The starting design is a 68-residue minibinder against a DUF4937 domain-containing protein from Lentzea.

Target sequence: MLIKWVRCEVTDPAAFDRGQRGWGALAGLPGFLGQRGGWGEQGIAHVVAFWRSADDHAAFLAGPHDALAAAQRGTYGEIEVRLFEGDPALVASDLRCVTGEVVALEPSWTVPPAV

Starting design: SFIEDIRKKVKEAKGDPKKIKKLIRFINKFLEKYEDYEDDEEIIYIIKELRKMMQELVEELIKFGEFN

Co-folded model of the target and the binder:
Amino acid sequence: MLIKWVRCEVTDPAAFDRGQRGWGALAGLPGFLGQRGGWGEQGIAHVVAFWRSADDHAAFLAGPHDALAAAQRGTYGEIEVRLFEGDPALVASDLRCVTGEVVALEPSWTVPPAV
Amino acid sequence: SFIEDIRKKVKEAKGDPKKIKKLIRFINKFLEKYEDYEDDEEIIYIIKELRKMMQELVEELIKFGEFN
């Protein structure tokens, strides 16, 4: 299982939040297993996504990713993206297991997998 | 060879997001086609090399500052 951790130093929190609410189309993508996110310390946003495989994530990046991401461009300064293999049990776990800090979850950023 | 031809295309695609995405879609199509050929050592080797190249292409796309 692939884990994608996105860490942003947010410069416009309201605009970032509005854009992050727009990722609902992920739910129907092949291999998408869920996404959660929220606020860390000092204006940091964390988003953690779970994918069945690296292949499924690559197809997403080559397909619908840019259209979904466009709304958040310019709302953050620094961004880090990390991809790594993880235990499927992490999908339901506390995000601090991934981020290394407590994340104040934003329910409106949560995208469940399709049934 | 097939692997050398694809590796050359990967090198030519660096810095060009449209070419990178096209290659990722091509590689994924190939991987889906050969998903059930688990017992052929030559096919297993090709799949492994293609996945390495796809990881490189993904890393290149991430450098363009895309979120999620």

All structures and binding outcomes described here are computed, not measured.

The binder meets the target with its second and third helices and its C-terminal loop. From the second helix, binder Lys21, Ile24 and Arg25 gather around target Ala62, and Lys21 forms a salt bridge with target Asp66. On the third, binder Arg51 pairs with target Asp55, while binder Met54, Val58, Leu61 and Ile62 cover a strip made of target Asp55, Ala58, Leu61, Val81 and Leu83. In the loop, binder Gly65 hydrogen-bonds to target Tyr76, binder Glu66 pairs with target Arg73, binder Phe67 sits among hydrophobic side chains, and binder Asn68 reaches target Lys4 and Trp23.

## Trial 1: R25Q

With R25Q, predicted affinity stays about level with the starting design. Binder Arg25, on the second helix, hydrogen-bonds to the backbone of target Ala62. Glutamine keeps that bond and also rests against the alanine, suggesting that a neutral donor can replace the charged one. The substitution is not carried forward.

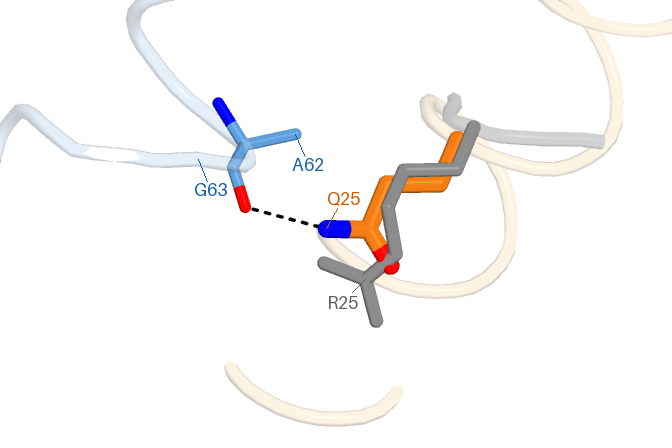
R25Q, with the old side chain in gray, the new one in orange, and target Ala62 and Gly63 in blue. Dashes in these pictures mark polar contacts in a single prediction; the text follows the consensus of the predictions, so the two can differ.

## Trial 2: R51K

For R51K, the computed change in binding is a decrease. Both arginine and lysine form a salt bridge from the third helix to target Asp55, so the contacts do not explain the loss. Arginine's broad guanidinium group may meet the carboxylate with better geometry. The binder keeps Arg51.

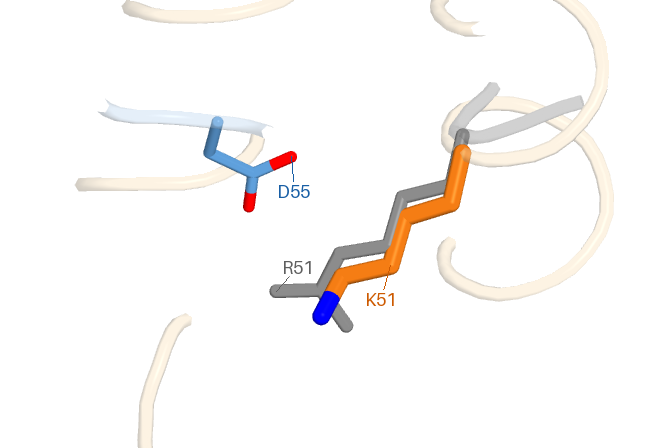
R51K beside target Asp55.

## Trial 3: N68E

N68E is predicted to impair binding. The binder's last residue gives up its backbone hydrogen bond to target Lys4 and its contact with target Trp23, pairing instead with target Arg73. Binder Glu66 loses its own bridge to that arginine, and binder Gly65 its bond to target Tyr76. The added carboxylate appears to compete for the arginine and pull the loop out of place, and Asn68 stays.

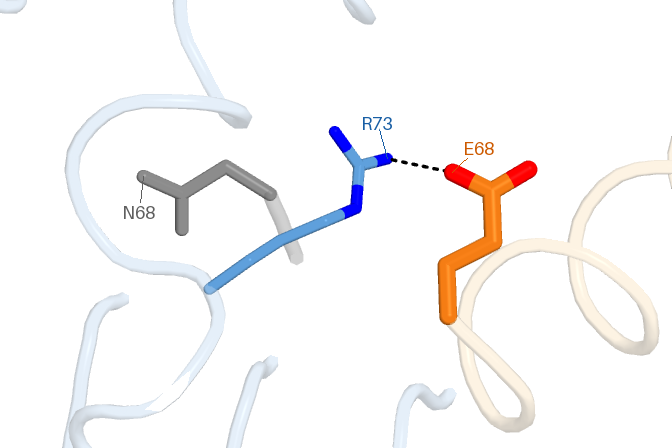
N68E and target Arg73, with the old binder laid onto the new pose.

## Trial 4: N28M

Modelled binding by the N28M variant resembles that of the starting design. Binder Asn28, on the second helix, only grazes target Asp55, Ala58 and Ala59. The longer methionine settles against Asp55, but this brings no evident benefit and is not adopted.

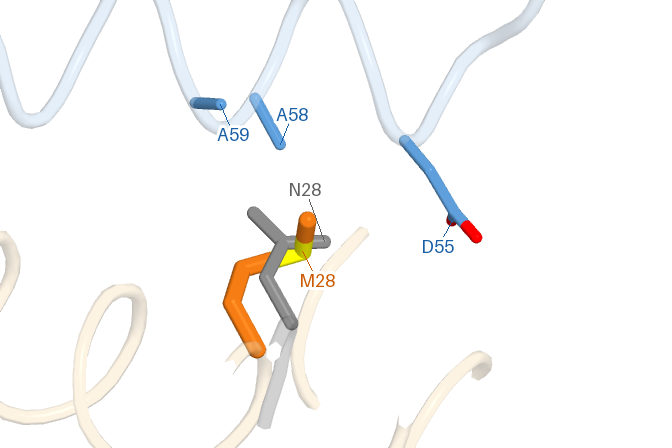
N28M with target Asp55, Ala58 and Ala59.

## Trial 5: N68H

The N68H variant is expected to keep about the same affinity. Histidine preserves the contacts with target Lys4 and Trp23, adds hydrogen bonds to target Gln20 and His65, and touches target Val47. Binder Gly65, however, loses its bond to target Tyr76, which may cancel the gains. The starting design remains the best design so far.

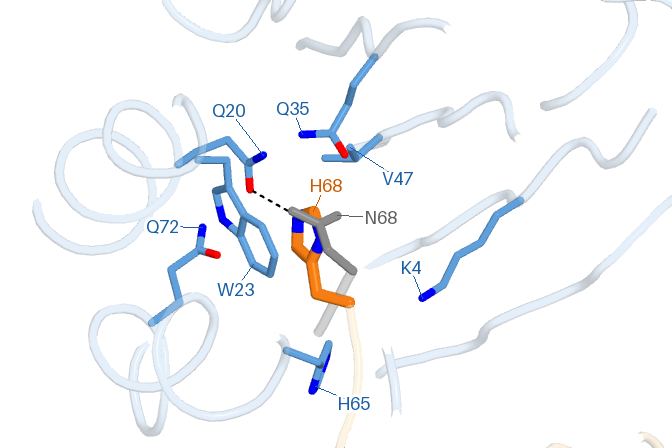
N68H among target Lys4, Gln20, Trp23, Val47 and His65.

## Trial 6: V58I

With V58I, the interface is predicted to bind far worse. Binder Val58, on the third helix, lies against target Ala58 and Leu61, whereas the isoleucine variant cannot be placed reliably on the target. The helices may sit too close to admit another methylene group, though without a dependable structure this is conjecture. Valine is retained.

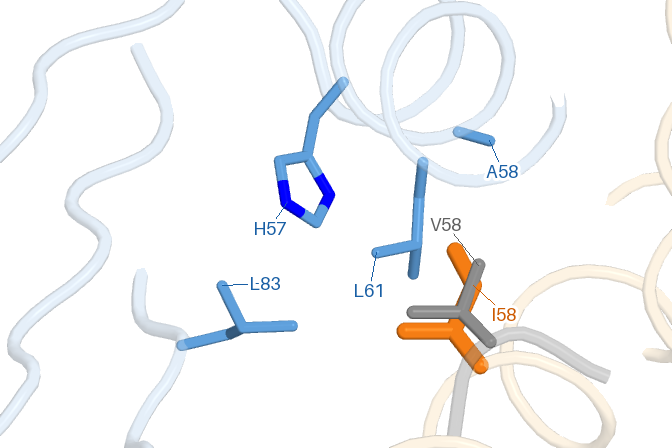
V58I with target His57, Ala58, Leu61 and Leu83.

## Trial 7: R25F

R25F leaves predicted affinity below that of the starting design. Phenylalanine's side chain cannot donate a hydrogen bond to the backbone of target Ala62, and it finds no lasting contact in exchange. Since arginine and glutamine both make the bond and fare alike, its loss is the likely cause. Binder Arg25 stays.

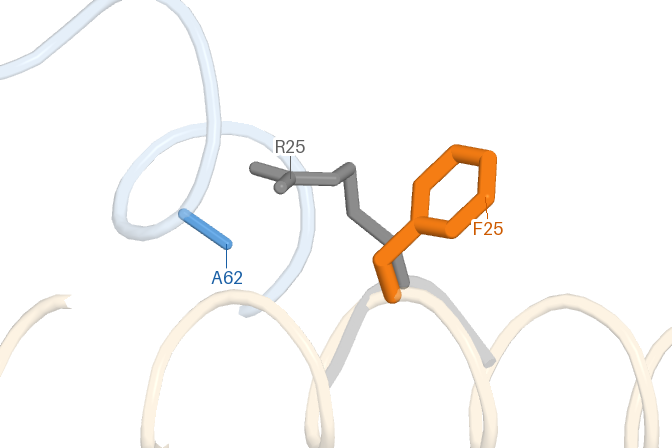
R25F near target Ala62.

## Trial 8: R51Y

For R51Y, the computed result is a large decrease in binding. Tyrosine removes the positive charge that pairs with target Asp55, and no trustworthy bound arrangement emerges. Taken with the milder loss for lysine, this suggests that both the charge and the shape of arginine matter. The substitution is dropped.

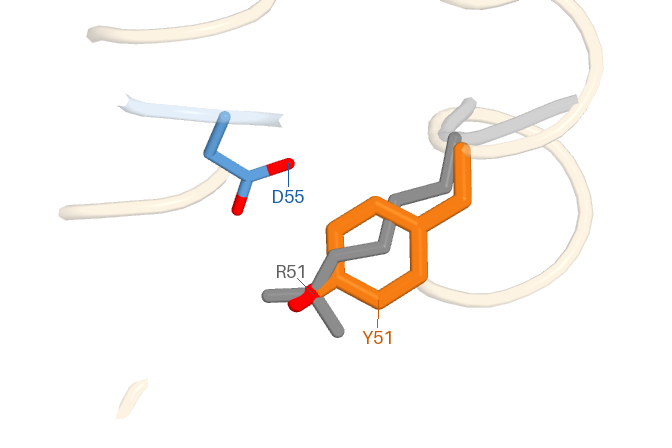
R51Y and target Asp55, with the variant laid onto the earlier design's pose.

## Trial 9: I62H

I62H is predicted to improve binding. Binder Ile62, near the end of the third helix, contacts target Val81 and Leu83. Histidine keeps both, reaches target Leu61 and hydrogen-bonds to target Lys4. Its ring may suit this spot by offering a flat face to the hydrophobic residues and a nitrogen to their polar neighbour.

The loop gains too: binder Glu66 now leans on target Arg73, while binder Phe67 touches target Arg7 and makes a backbone hydrogen bond to target Tyr76. The I62H variant becomes the best design so far.

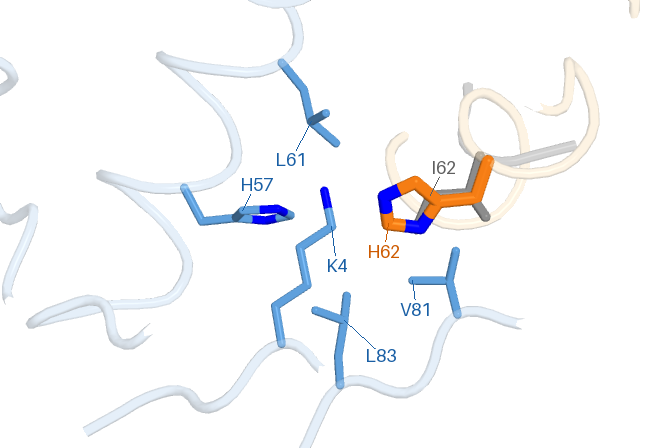
I62H with target Lys4, His57, Leu61, Val81 and Leu83.

## Trial 10: E66D

Modelled binding by the E66D variant trails that of the I62H design. Binder Glu66 lies along target His65 and Arg73 and forms a salt bridge with the latter. The shorter aspartate keeps only the bridge. Binder His62 also parts from target Leu61, and binder Phe67 from target Arg7 and Val47. Charge without glutamate's reach seems insufficient, and Glu66 stays.

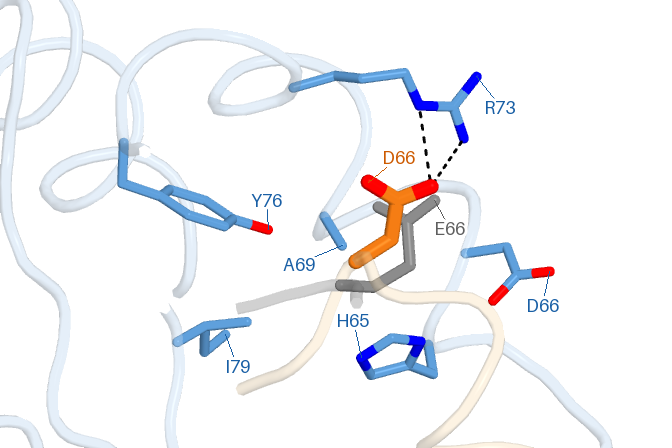
E66D with target His65, Asp66, Ala69 and Arg73.

## Trial 11: E66K

The E66K variant is expected to lose affinity. Lysine cannot pair with target Arg73 and only brushes target His65 and Ala69. Binder Phe67 picks up target His65 but loses target Val6 and Arg7, and binder His62 loses target Leu61. A positive charge near the arginine plausibly unsettles the loop, and the substitution is set aside.

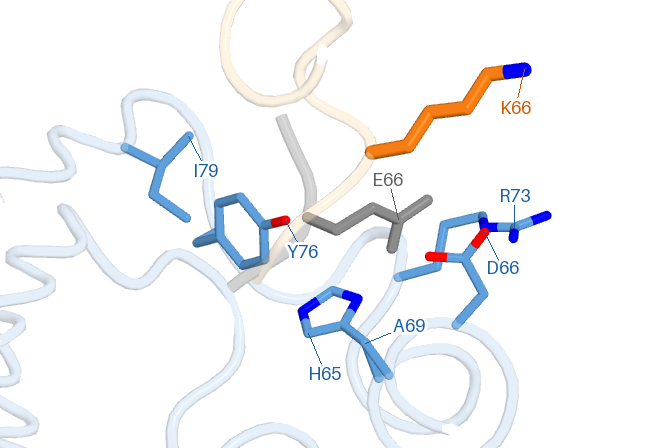
E66K with target His65, Asp66, Ala69 and Arg73.

## Trial 12: G65V

With G65V, the modelled interface binds far worse. Binder Gly65 makes a backbone hydrogen bond to target Tyr76, whereas valine presses against target His65 and Asp66. Binder Glu66 trades its Arg73 salt bridge and His65 contact for a hydrogen bond to target Tyr76, and binder Phe67 leaves target Arg7 while gaining target His65 and Gln72. Glycine may permit a backbone shape that a branched residue resists, and it is kept.

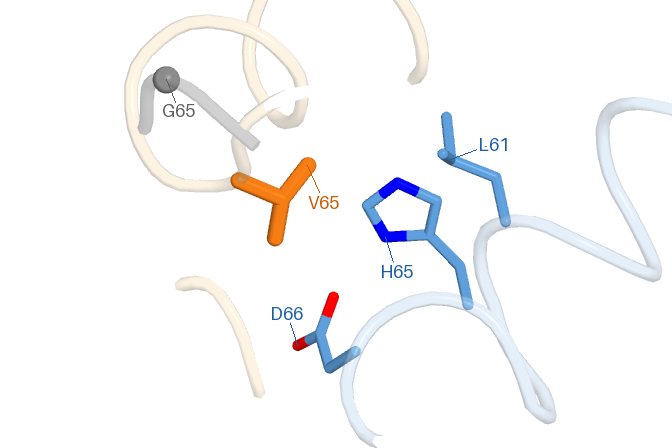
G65V with target Leu61, His65 and Asp66, the old binder laid onto the new pose.

## Trial 13: V58I

With V58I, now made in the I62H design, predicted affinity falls steeply. Valine's fit against target Ala58 and Leu61 again gives way to a complex that cannot be modelled with confidence. The same result in both backgrounds supports the idea of a tight space, and binder Val58 stays.

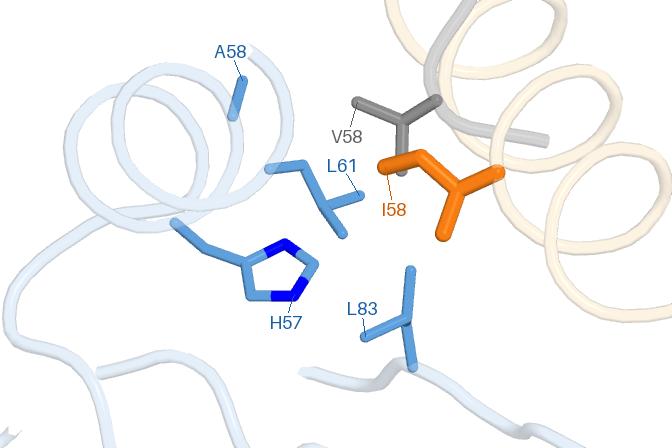
V58I beside target His57, Ala58, Leu61 and Leu83.

## Trial 14: F67Y

For F67Y, computed binding decreases. Binder Phe67 nestles among target Val6, Arg7, Cys8, Phe16, Val47, Tyr76 and Ile79. Tyrosine leaves this pocket and lies against target His65, probably because its hydroxyl is costly to bury in mostly nonpolar surroundings. Binder Glu66 also sits less closely against target Arg73, and binder Asn68 loses a hydrogen bond to target Gln35. The substitution is not kept.

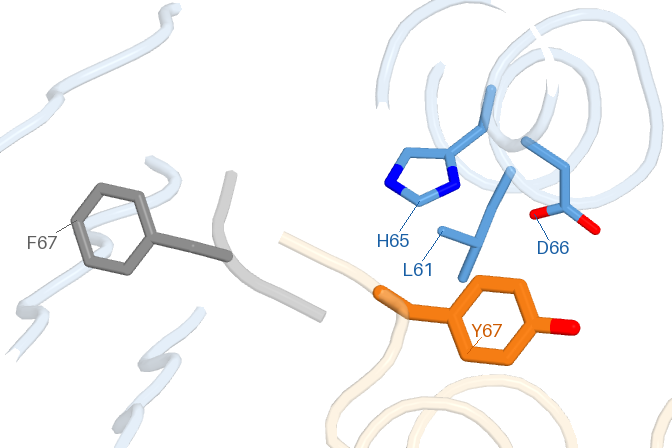
F67Y with target Leu61, His65 and Asp66, the old binder laid onto the new pose.

## Trial 15: N68V

N68V is predicted to impair binding severely. In the best design so far, binder Asn68 hydrogen-bonds to target Gln20, Gln35 and Gln72, makes backbone bonds to target Lys4 and His65, and rests on target Trp23. The valine variant has no dependable placement. Given that histidine is tolerated and glutamate is not, the site seems to prefer a neutral polar side chain. Asn68 remains.

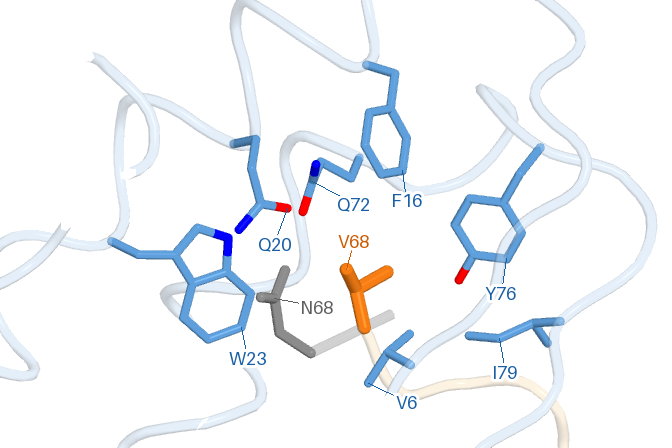
N68V among target Val6, Phe16, Gln20, Trp23 and Gln72.

## Trial 16: I24M

Modelled binding by the I24M variant falls short of the best design so far. Binder Ile24, on the second helix, covers target Ala58 and Ala62. Methionine reaches target Leu61 and Ala62 instead, and the binder shifts. Binder Asn28 and Arg51 gain contacts, but binder Lys21 and Arg25 lose theirs with target Ala62, as does binder Met54 with target Asp55. The compact isoleucine may better match this shallow surface, and it is retained.

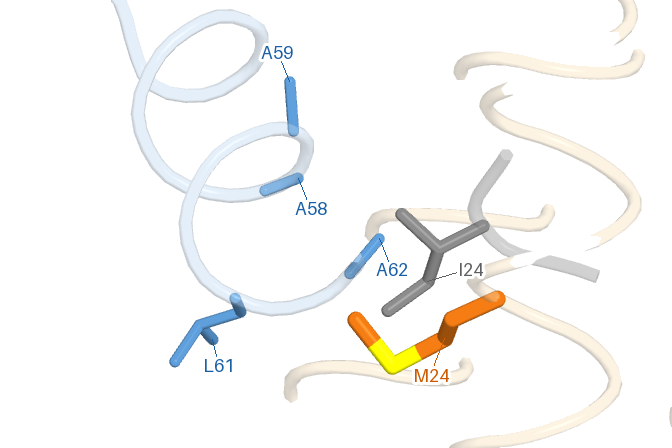
I24M with target Ala58, Ala59, Leu61 and Ala62.

## Trial 17: F67L

The F67L variant is expected to lose affinity. Leucine stays against target Cys8, Phe16, Tyr76 and Ile79 and adds Gln72, but no longer reaches target Val6, Arg7 or Val47. Its backbone hydrogen bond moves from target Tyr76 to His65. As with tyrosine, binder Glu66 loosens against target Arg73 and binder Asn68 loses target Gln35. Leucine's shape may fit the pocket poorly, and it is not adopted.

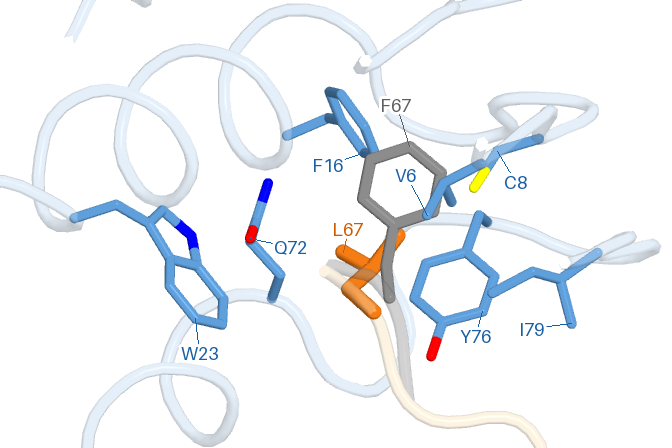
F67L among target Val6, Cys8, Phe16, Gln72, Tyr76 and Ile79.

## Trial 18: F67I

With F67I, the interface is predicted to bind better. Isoleucine gives up much of phenylalanine's reach, touching target Phe16, Ala69, Gln72 and Tyr76, and binder Asn68 loses its bonds to target Gln35 and His65. Unlike leucine, however, isoleucine keeps the backbone hydrogen bond to target Tyr76 while adding one to target His65. A well-seated backbone may therefore matter more than filling the pocket, though the contacts do not settle this. F67I joins I62H in the best design so far.

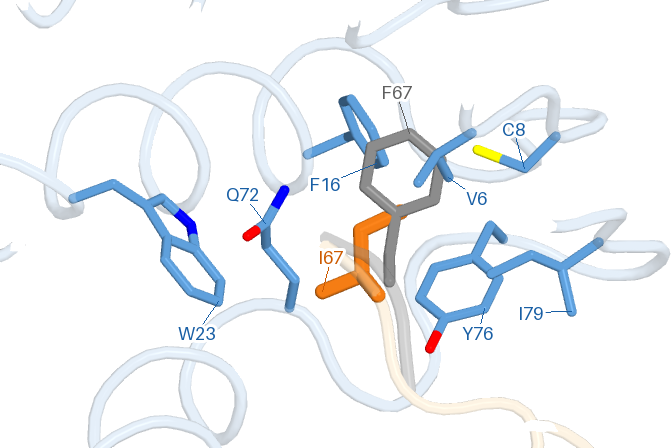
F67I among target Val6, Cys8, Phe16, Gln72, Tyr76 and Ile79.

## Trial 19: N28L

N28L raises predicted affinity above that of the best design so far. Where binder Asn28 skims the target helix, leucine sits against target Asp55 and Ala59. Methionine, tried in the starting design, engages only Asp55 and gives no gain, so covering Ala59 may be what helps, although the backgrounds differ. N28L is kept.

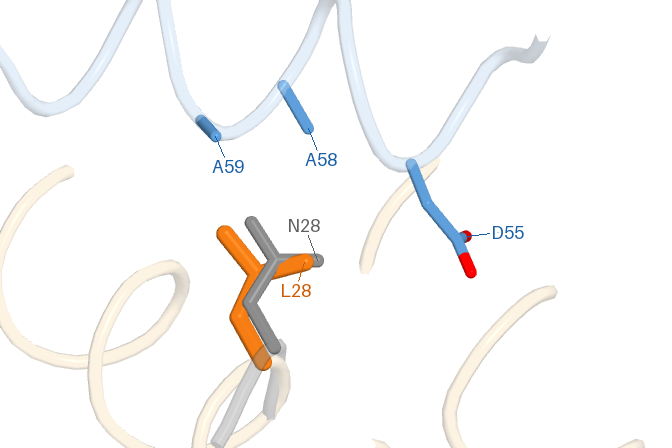
N28L with target Asp55, Ala58 and Ala59.

## The final design

The best design overall carries N28L, I62H and F67I. It is predicted to bind far better than the starting design, and its interface is modelled with confidence.

Final design: SFIEDIRKKVKEAKGDPKKIKKLIRFILKFLEKYEDYEDDEEIIYIIKELRKMMQELVEELHKFGEIN

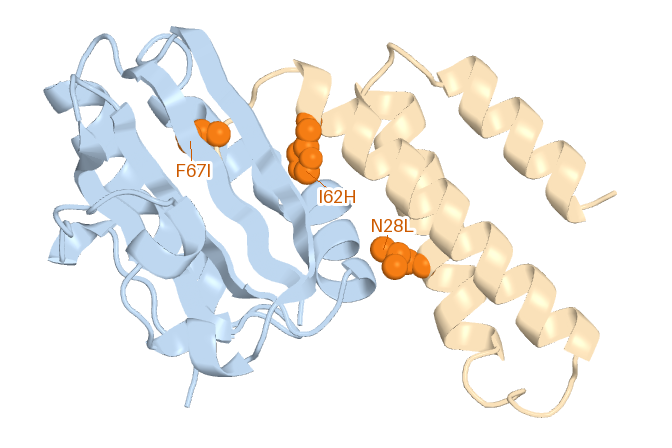
The final complex, with the target in pale blue, the binder in pale orange and the side chains changed by N28L, I62H and F67I as orange spheres.

## What this target wants

Along the target helix bearing Asp55 to Ala62, the predictions favor closely fitted nonpolar side chains: binder Ile24, Leu28 and Val58, alongside the untested Met54 and Leu61. They also favor arginine at binder position 51, facing target Asp55, and a hydrogen-bond donor, arginine or glutamine, at position 25. Histidine is preferred to isoleucine at binder position 62, against target Leu61, Val81 and Leu83. Its bond to target Lys4 is absent from the final model, so that bond may not be the source of the benefit.

In the binder's loop, the predictions favor glycine at 65, glutamate at 66 to reach target Arg73, isoleucine at 67 against target Phe16 and Tyr76, and asparagine or histidine at 68. They argue against enlarging binder Val58 or Gly65, placing methionine at 24 or phenylalanine at 25, replacing Arg51 with lysine or tyrosine, shortening Glu66 or reversing its charge, and using tyrosine or leucine at 67 or valine or glutamate at 68.